# Designing a minibinder against the Lin1244/Lin1753-like N-terminal domain of *Metabacillus bambusae*

The target was a Lin1244/Lin1753-like N-terminal domain-containing protein from the bacterium *Metabacillus bambusae*; the sequence used may be one domain of it. Nothing here was tested in the lab: the structures were computed, and each effect was called from a structure prediction model's score for the interface.

Target sequence: MAKDAYYFKHDANARNDPKIKSLINKYGIEGYGRFWVVIEMLREAERYKLENKKYIWEALAEQMKIEVKAARQFIKDCTEEFELFSADDHCFYSVSLLKRMTELDEIREKRREAAFKSWEGRS

The binder was an 88-residue minibinder. Each variant was built on the template, meaning the best design so far, and replaced it only if it was predicted to be better.

Starting template: GYLSYEEVKRLMREAAAEVPGAEFLPLFAVRTSPDRVTYIAAVRLGDSYYFFFGRFEAPRDDLSVRREDAEEWAREVVAVLRREAAAQ

Computed backbone of the complex, before any changes:
Amino acid sequence: MAKDAYYFKHDANARNDPKIKSLINKYGIEGYGRFWVVIEMLREAERYKLENKKYIWEALAEQMKIEVKAARQFIKDCTEEFELFSADDHCFYSVSLLKRMTELDEIREKRREAAFKSWEGRS
Amino acid sequence: GYLSYEEVKRLMREAAAEVPGAEFLPLFAVRTSPDRVTYIAAVRLGDSYYFFFGRFEAPRDDLSVRREDAEEWAREVVAVLRREAAAQ
Repeated sequence: MAKDAYYFKHDANARNDPKIKSLINKYGIEGYGRFWVVIEMLREAERYKLENKKYIWEALAEQMKIEVKAARQFIKDCTEEFELFSADDHCFYSVSLLKRMTELDEIREKRREAAFKSWEGRS
Repeated sequence: GYLSYEEVKRLMREAAAEVPGAEFLPLFAVRTSPDRVTYIAAVRLGDSYYFFFGRFEAPRDDLSVRREDAEEWAREVVAVLRREAAAQ
């Protein structure tokens, strides 16, 4: 059962996303696919961030099907050159993803509270 | 049954081939938890690239997914690509 199936469209003439264009220019469409692999990993990570640890770099490399050194360089480029990620000494993350997931979590919390209050009011 | 990664890849390539002008590109798979996997299929149609996401239960450690789930995803992909092709 493929419940959450969805898609993303990238028009070659989409001139309003220069960061993605820079990524595609350097790494091709395969690199753009790997970017989405990383986003999927971030979406499932604690607080939507991935730690700068050896086992994380190894997991990224395995998931992207490339060498660890190449995976680290890819993340570095996405952070420093394309500015698609942000990083500190401990972790990296996507600001846009973090914002989207924080907003979603707030909606889920409000819905849970409303449902709880509705059940409390029933006799 | 279950389809392996390579069988899902073949299925999605065949799905893209049902739509004139669509070109199947790399298939990616990422394990998001011990029992879940996300497949990402890239397809070019005209001047646009499409990334389709299928999120599946994958209870084995080999990326395999239920045949029924993969086939449903393939049908959804074809439907989207046909709609997009008609809009171009």

## The site

The site combined a greasy patch with a ring of charge. Target helix residues Ile29, Gly33, Trp36 and Val37 formed the patch, with Glu30, Glu40 and Glu44 close by. Beside them ran a target strand, Tyr6 to Asp11, ending near Lys9.

The binder's third strand paired with that target strand through backbone hydrogen bonds from Tyr49, Phe51 and Phe53. Binder residues Phe28, Val30, Ile40, Phe51 and Phe53 covered the greasy patch, while Arg55 formed a salt bridge with the target's Glu40 and Glu84 formed one with its Lys9.

## Alanine 29 to histidine

This variant was the template carrying alanine 29 to histidine, and it was predicted to underperform the template by a wide margin. Position 29 lies on the binder's first strand, where alanine only grazed the target's Gln63. Histidine reached the target's Lys65 instead. The added contact did not explain the drop; a bulkier side chain may simply have fitted poorly here. The template stayed as it was.

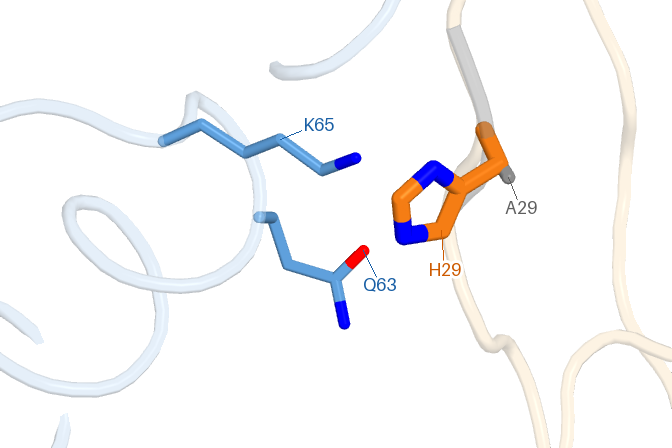
Close-up of alanine 29 to histidine, with the old side chain in gray, the new one in orange and target residues Gln63 and Lys65 in blue. Here and below, any dashes link polar atoms that lie close in one sampled model; the description keeps to bonds found in a majority of the models.

## Tyrosine 5 to arginine, proline 26 to alanine, alanine 29 to leucine, valine 30 to histidine

The effect of these four substitutions together on predicted binding, judged against the template, was a reduction. Arginine 5 lost tyrosine's light touch on the target's Lys65, and alanine 26 lost proline's contact with Glu30. Leucine 29 still only brushed Gln63. Histidine 30 kept valine's neighbors, Val37, Glu40 and Gln63, and added a hydrogen bond to Gln63. Elsewhere, the binder's Phe28 and Ile40 both lost contact with the target's Val37. Thinner greasy packing may have contributed, but the four changes could not be separated. The template was kept.

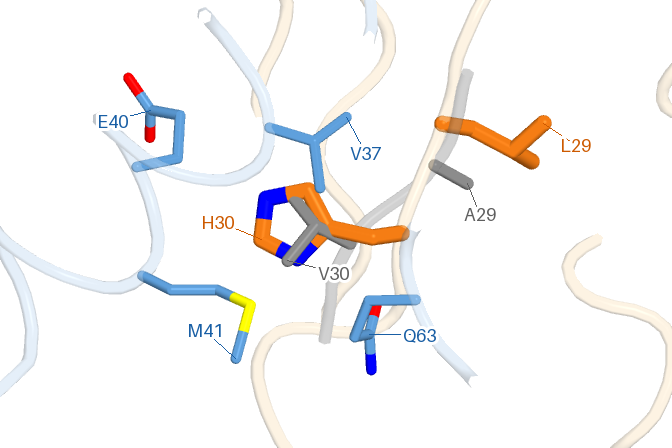
Close-up of valine 30 to histidine and alanine 29 to leucine, with target residues Val37, Glu40, Met41 and Gln63.

## Proline 26 to asparagine

Predicted affinity for the proline 26 to asparagine variant went up. At the start of the binder's first strand, proline had rested against the target's Glu30 without hydrogen bonding to it. Asparagine formed a hydrogen bond to that glutamate, and a polar partner probably suited the charged residue better. Two contacts also appeared at the binder's second helix: Glu76 with the target's Lys3, and an Arg83 salt bridge with Asp4. This variant became the new template.

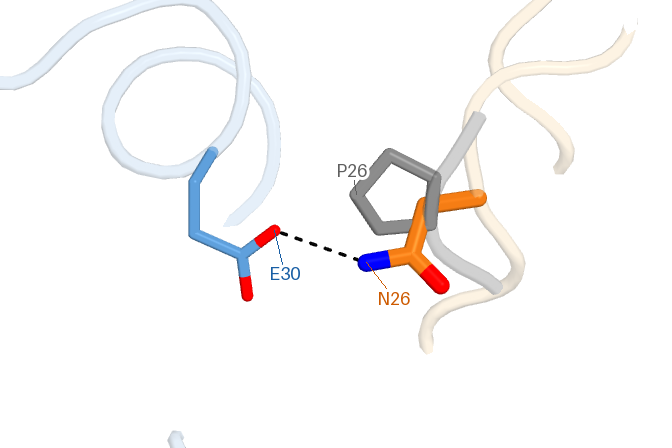
Close-up of proline 26 to asparagine, with target residue Glu30.

## Valine 30 to glutamate

Consider valine 30 to glutamate, a substitution predicted to worsen binding severely. Valine sat mid-strand against the target's Val37, Glu40, Met41 and Gln63. With glutamate there, the model did not settle on a reliable placement, so no new contacts could be read. The likely problem was a negative charge put against a greasy patch and close to the target's own Glu40. The template was unchanged.

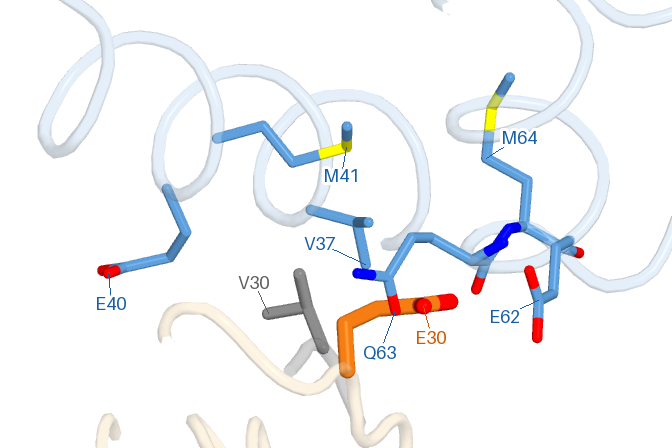
Close-up of valine 30 to glutamate, laid onto the earlier design's pose, with target residues Val37, Glu40, Met41, Glu62, Gln63 and Met64.

## Arginine 31 to lysine, phenylalanine 51 to leucine, phenylalanine 53 to proline, valine 80 to tyrosine

Carrying these four substitutions, the binder was predicted to fall far short of the template. In the template, Arg31 made a backbone hydrogen bond to the target's Gln63, and Val80 touched Asp4 and Tyr7. Phe51 and Phe53 paired with the target strand and covered Trp36. The variant gave no trustworthy pose to compare. Proline commonly disrupts strands, so proline 53 was a plausible contributor, but the combination could not assign blame. The template was retained.

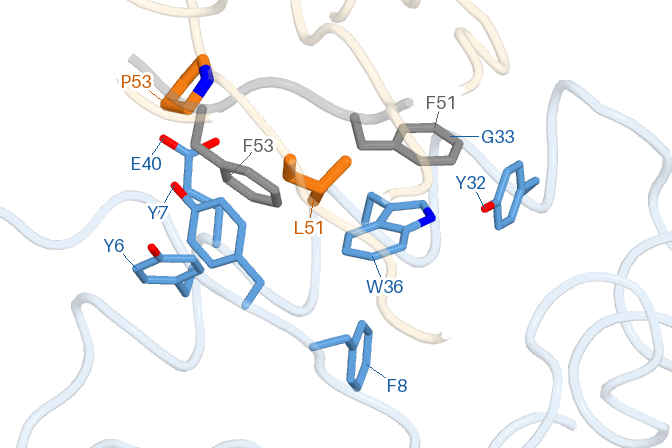
Close-up of phenylalanine 51 to leucine and phenylalanine 53 to proline, with target residues Tyr6, Tyr7, Phe8, Tyr32, Gly33, Trp36 and Glu40.

## Leucine 63 to tyrosine

The effect of leucine 63 to tyrosine on predicted binding, judged against the template, was about neutral. This loop leucine had no lasting contact with the target, whereas tyrosine formed hydrogen bonds to the target's Glu62 and Gln63. Polar contacts at an interface's edge often add little, because water can satisfy the same groups; that may have been the case here. The substitution was not carried forward.

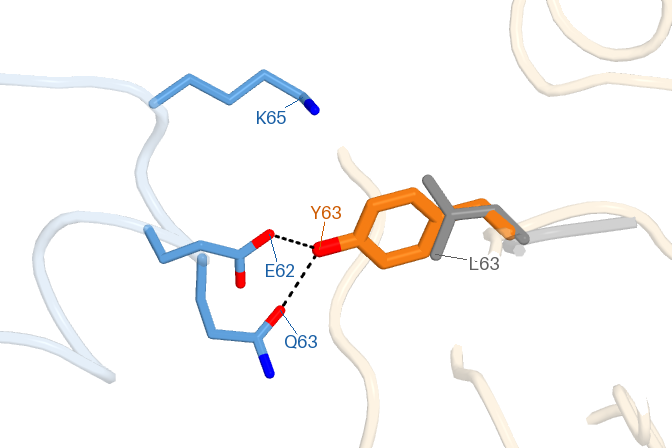
Close-up of leucine 63 to tyrosine, with target residues Glu62, Gln63 and Lys65.

## Glutamate 57 to aspartate

Predicted affinity for the glutamate 57 to aspartate variant stayed about the same. Glutamate, at the end of the third strand, had no steady partner, and aspartate merely skimmed the target's Met1. The binder's Ser48 gained a hydrogen bond to Asp11, while the Glu76 contact with Lys3 and the Arg83 salt bridge with Asp4 disappeared. The charge was the same and the position marginal, which probably explains the small effect. The template stood.

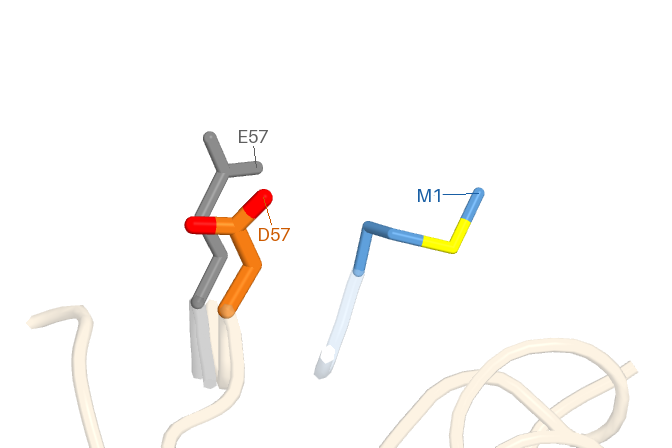
Close-up of glutamate 57 to aspartate, with target residue Met1.

## Phenylalanine 53 to leucine

Consider phenylalanine 53 to leucine, which was predicted to worsen binding. Phenylalanine paired with the target's Tyr6 through its backbone while its ring lay against Tyr6, Trp36 and Glu40. Leucine kept the backbone pairing but lost Trp36 and Glu40, touching Tyr6 and Phe8 instead. Leucine is greasy too, so the missing aromatic ring was the likely cost. The template kept its phenylalanine.

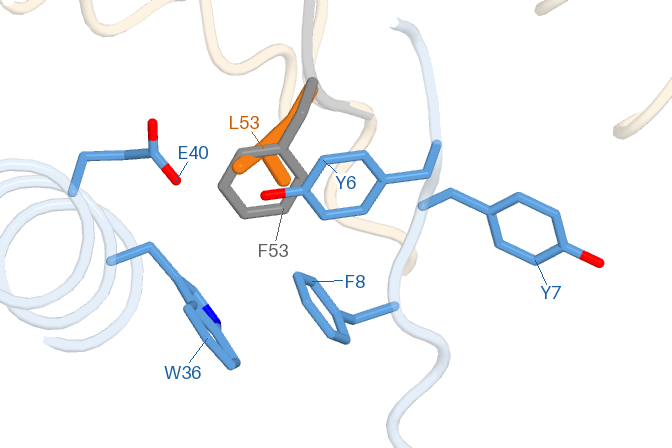
Close-up of phenylalanine 53 to leucine, with target residues Tyr6, Tyr7, Phe8, Trp36 and Glu40.

## Phenylalanine 28 to isoleucine

With phenylalanine 28 to isoleucine, the binder was predicted to do far worse than the template. The first-strand phenylalanine had spanned the target's Glu30, Gly33 and Val37; isoleucine kept only Gly33. Nearby, Asn26 lost its hydrogen bond to Glu30, and Ile40 lost Trp36. A new salt bridge between the binder's Arg55 and the target's Glu44 did not make up for this. Isoleucine was probably too small to cover the same surface. The template did not change.

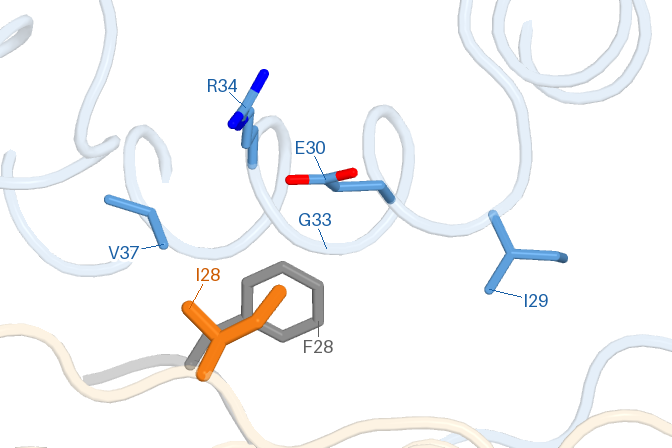
Close-up of phenylalanine 28 to isoleucine, with target residues Ile29, Glu30, Gly33, Arg34 and Val37.

## Aspartate 47 to glycine

The effect of aspartate 47 to glycine on predicted binding, judged against the template, was close to neutral. Aspartate, in the loop before the third strand, had a backbone-to-backbone hydrogen bond with the target's Ala12. Glycine lost it. The neighboring strand pairing probably held the binder in place without that bond. Aspartate stayed in the template.

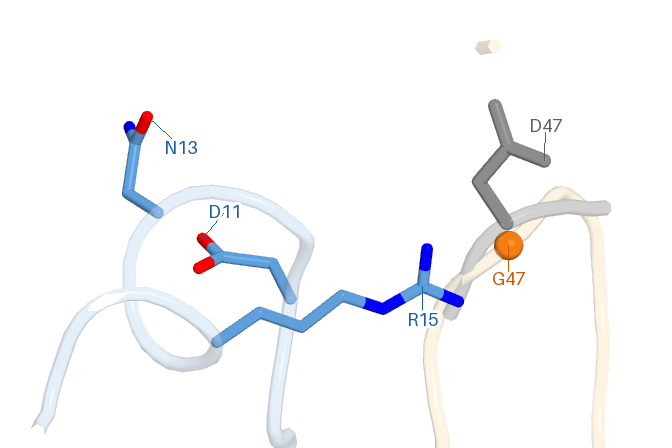
Close-up of aspartate 47 to glycine, with target residues Asp11, Asn13 and Arg15.

## Lysine 9 to glutamate, threonine 32 to arginine, alanine 42 to valine, leucine 63 to tyrosine

Predicted affinity for the variant with these four substitutions went up. Threonine 32 had only touched the target's Glu44; arginine added a salt bridge, pairing opposite charges. Valine 42 brushed Ile29, tyrosine 63 brushed Glu62 and Gln63, and glutamate 9 reached nothing. Tyrosine 63 had made little difference alone on the earlier template, so arginine 32 was a reasonable candidate for the gain, though it was never isolated. All four substitutions entered the new template.

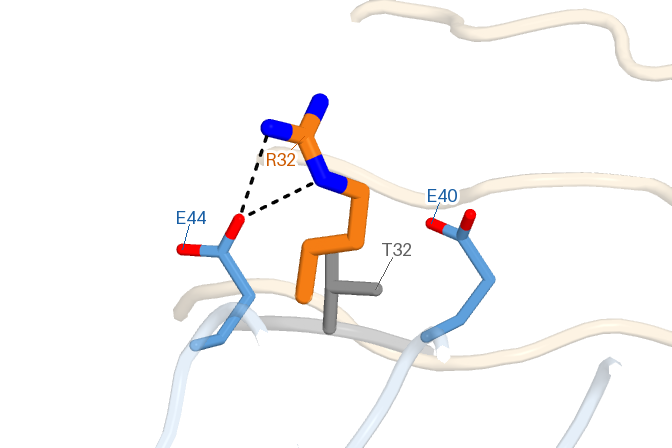
Close-up of threonine 32 to arginine, with target residues Glu40 and Glu44.

## Serine 48 to aspartate

Consider serine 48 to aspartate, which was predicted to leave binding much as it was. At the start of the third strand, serine touched the target's Lys9 and hydrogen bonded to Asp11. Aspartate exchanged that hydrogen bond for a salt bridge with Lys9, while still lying against Asp11. Attraction to the lysine may have been offset by repulsion from the target's aspartate. Serine remained.

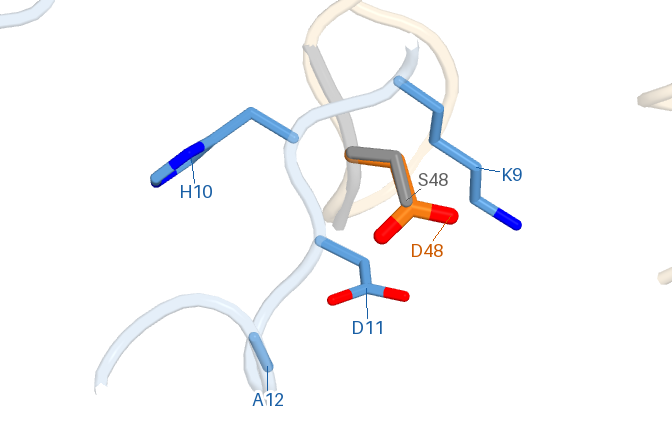
Close-up of serine 48 to aspartate, with target residues Lys9, His10, Asp11 and Ala12.

## Asparagine 26 to glycine

The template carrying asparagine 26 to glycine was predicted to perform far worse than the template itself. Asparagine both touched and hydrogen bonded to the target's Glu30, and glycine did neither. The binder's Phe28 also lost Met64, and Phe51 lost Phe8. Without a side chain, glycine had nothing polar to offer the glutamate, which probably accounted for part of the drop. Asparagine was kept.

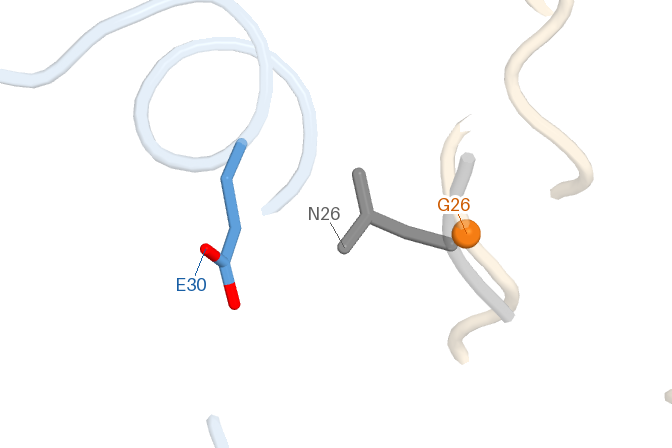
Close-up of asparagine 26 to glycine, with target residue Glu30.

## Alanine 29 to leucine

The effect of alanine 29 to leucine on predicted binding, judged against the template, was a reduction. Leucine grazed the target's Gln63 just as alanine had. Arg31 gained a salt bridge with Glu62, while Phe28 lost Met64. These contacts did not clearly explain the result, though the extra bulk may have been unwelcome. The template retained alanine.

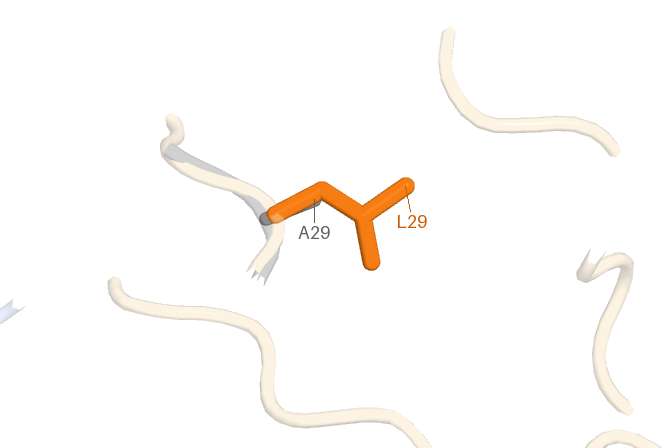
Close-up of alanine 29 to leucine, with no target residue close enough to be drawn.

## Phenylalanine 53 to tyrosine

Predicted affinity for the phenylalanine 53 to tyrosine variant went down sharply. Tyrosine kept the backbone pairing with the target's Tyr6 and the contact with Glu40, but exchanged Trp36 for Phe8. The binder's Thr38 also lost its hydrogen bond to Glu40. Tyrosine keeps the aromatic ring but adds a polar hydroxyl, probably a poor match for this greasy spot. Phenylalanine stayed.

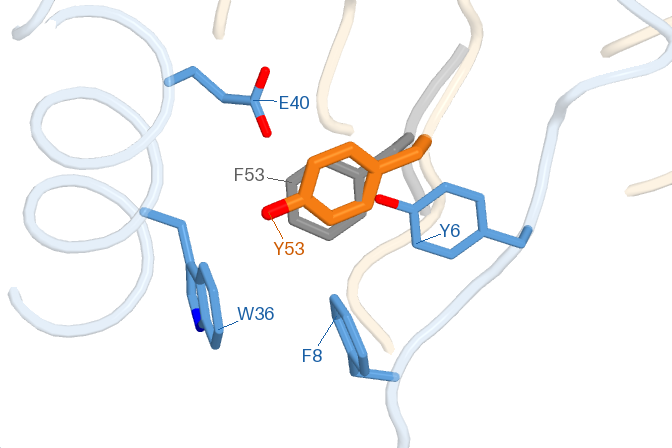
Close-up of phenylalanine 53 to tyrosine, with target residues Tyr6, Phe8, Trp36 and Glu40.

## Asparagine 26 to glycine, alanine 29 to glutamine, arginine 32 to leucine, serine 48 to aspartate

Consider these four substitutions together, which were predicted to worsen binding. Glycine 26 lost the target's Glu30, and glutamine 29 still only skimmed Gln63. Leucine 32 gave up the salt bridge with Glu44, though it touched Glu40 and Glu44. Aspartate 48 formed salt bridges with Lys9 and Arg15. Glycine 26 had been harmful alone, so it probably contributed; the other shares were unresolved. The template remained in place.

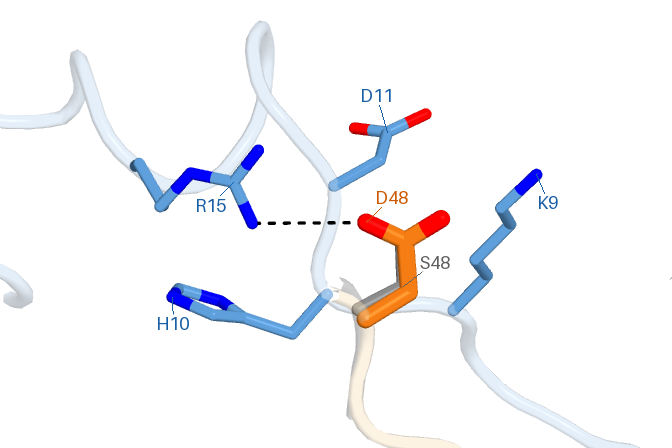
Close-up of serine 48 to aspartate, with target residues Lys9, His10, Asp11 and Arg15.

## Alanine 29 to leucine, tyrosine 50 to threonine, phenylalanine 56 to histidine, glutamate 84 to methionine

The template carrying these four substitutions was predicted to underperform the original. Threonine 50 still met the target's Tyr7 and Lys9, and histidine 56 just reached Lys3. Methionine 84 touched Tyr7 and Lys9 but lost glutamate's salt bridge with Lys9. An uncharged side chain cannot replace that charge pairing, a possible cost. Leucine 29 had also been unfavorable alone, so the remaining effects stayed unclear. Nothing was carried forward.

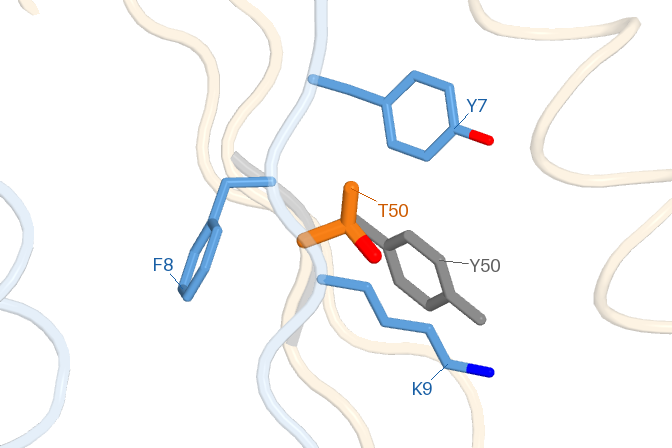
Close-up of tyrosine 50 to threonine, with target residues Tyr7, Phe8 and Lys9.

## Leucine 27 to tyrosine, arginine 32 to histidine, tyrosine 50 to leucine, tryptophan 73 to isoleucine

The effect of these four substitutions on predicted binding, judged against the template, was a large reduction. Tyrosine 27 lost a glancing touch on the target's Lys65. Histidine 32 met Glu40 and Glu44 without arginine's salt bridge, while leucine 50 kept Tyr7 and Lys9. Isoleucine 73 moved from Ala5 to Lys3. Thr38 also lost its hydrogen bond to Glu40. Weaker charge pairing at position 32 may have mattered, but the contacts did not settle which change did most. The template was unchanged.

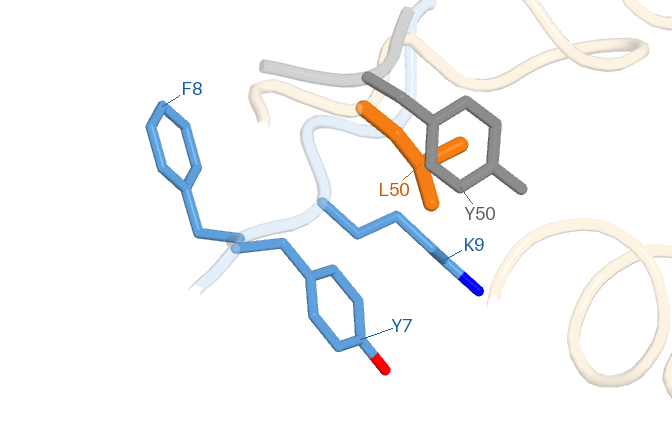
Close-up of tyrosine 50 to leucine, with target residues Tyr7, Phe8 and Lys9.

## The final design

The overall best was the template formed when glutamate 9, arginine 32, valine 42 and tyrosine 63 joined asparagine 26. It was predicted to be far better than the starting design, with a confidently modelled interface.

Final sequence: GYLSYEEVERLMREAAAEVPGAEFLNLFAVRRSPDRVTYIAVVRLGDSYYFFFGRFEAPRDDYSVRREDAEEWAREVVAVLRREAAAQ

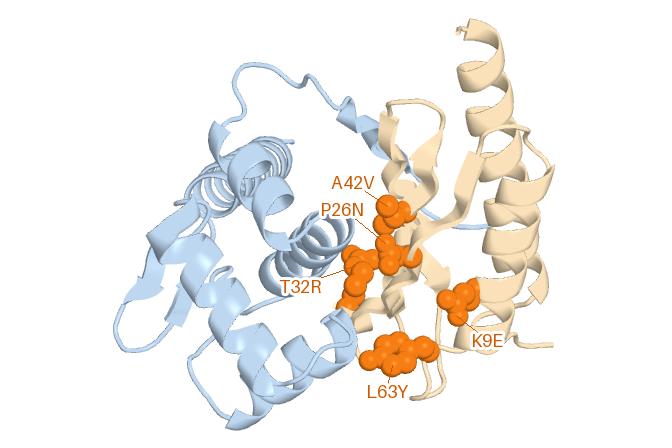
The whole final complex, with the target in pale blue, the binder in pale orange and the side chains that differ from the start as orange spheres.

## What this target wants from a binder

The predictions favored a greasy, largely aromatic core over the target's Gly33, Trp36 and Val37. Binder position 28 wanted phenylalanine rather than the smaller isoleucine. Position 53 wanted phenylalanine specifically: leucine lost the ring, tyrosine added polarity, and both were predicted to be worse. Position 30 suited valine, and a negative charge there was strongly disfavored. Phe51 and Ile40 completed this core, although Ile40 was never varied and Phe51 changed only within a group.

Around the core, the predictions favored side chains that answered the target's charges. Asparagine at position 26 suited Glu30 better than proline or glycine did. Arginine at position 32 matched Glu44, though its benefit was seen only in combination. Arg55 and Glu84 offered similar pairings with Glu40 and Lys9, but neither was tested alone.

Position 29 was best left as alanine: histidine and leucine were each predicted to be worse alone, and glutamine appeared only in a weaker group. Positions 47, 48, 57 and 63 tolerated the single changes tried, so they look like poor places to seek large gains. The main things to avoid were negative charge against the greasy patch, lost aromatic cover, and extra bulk at position 29.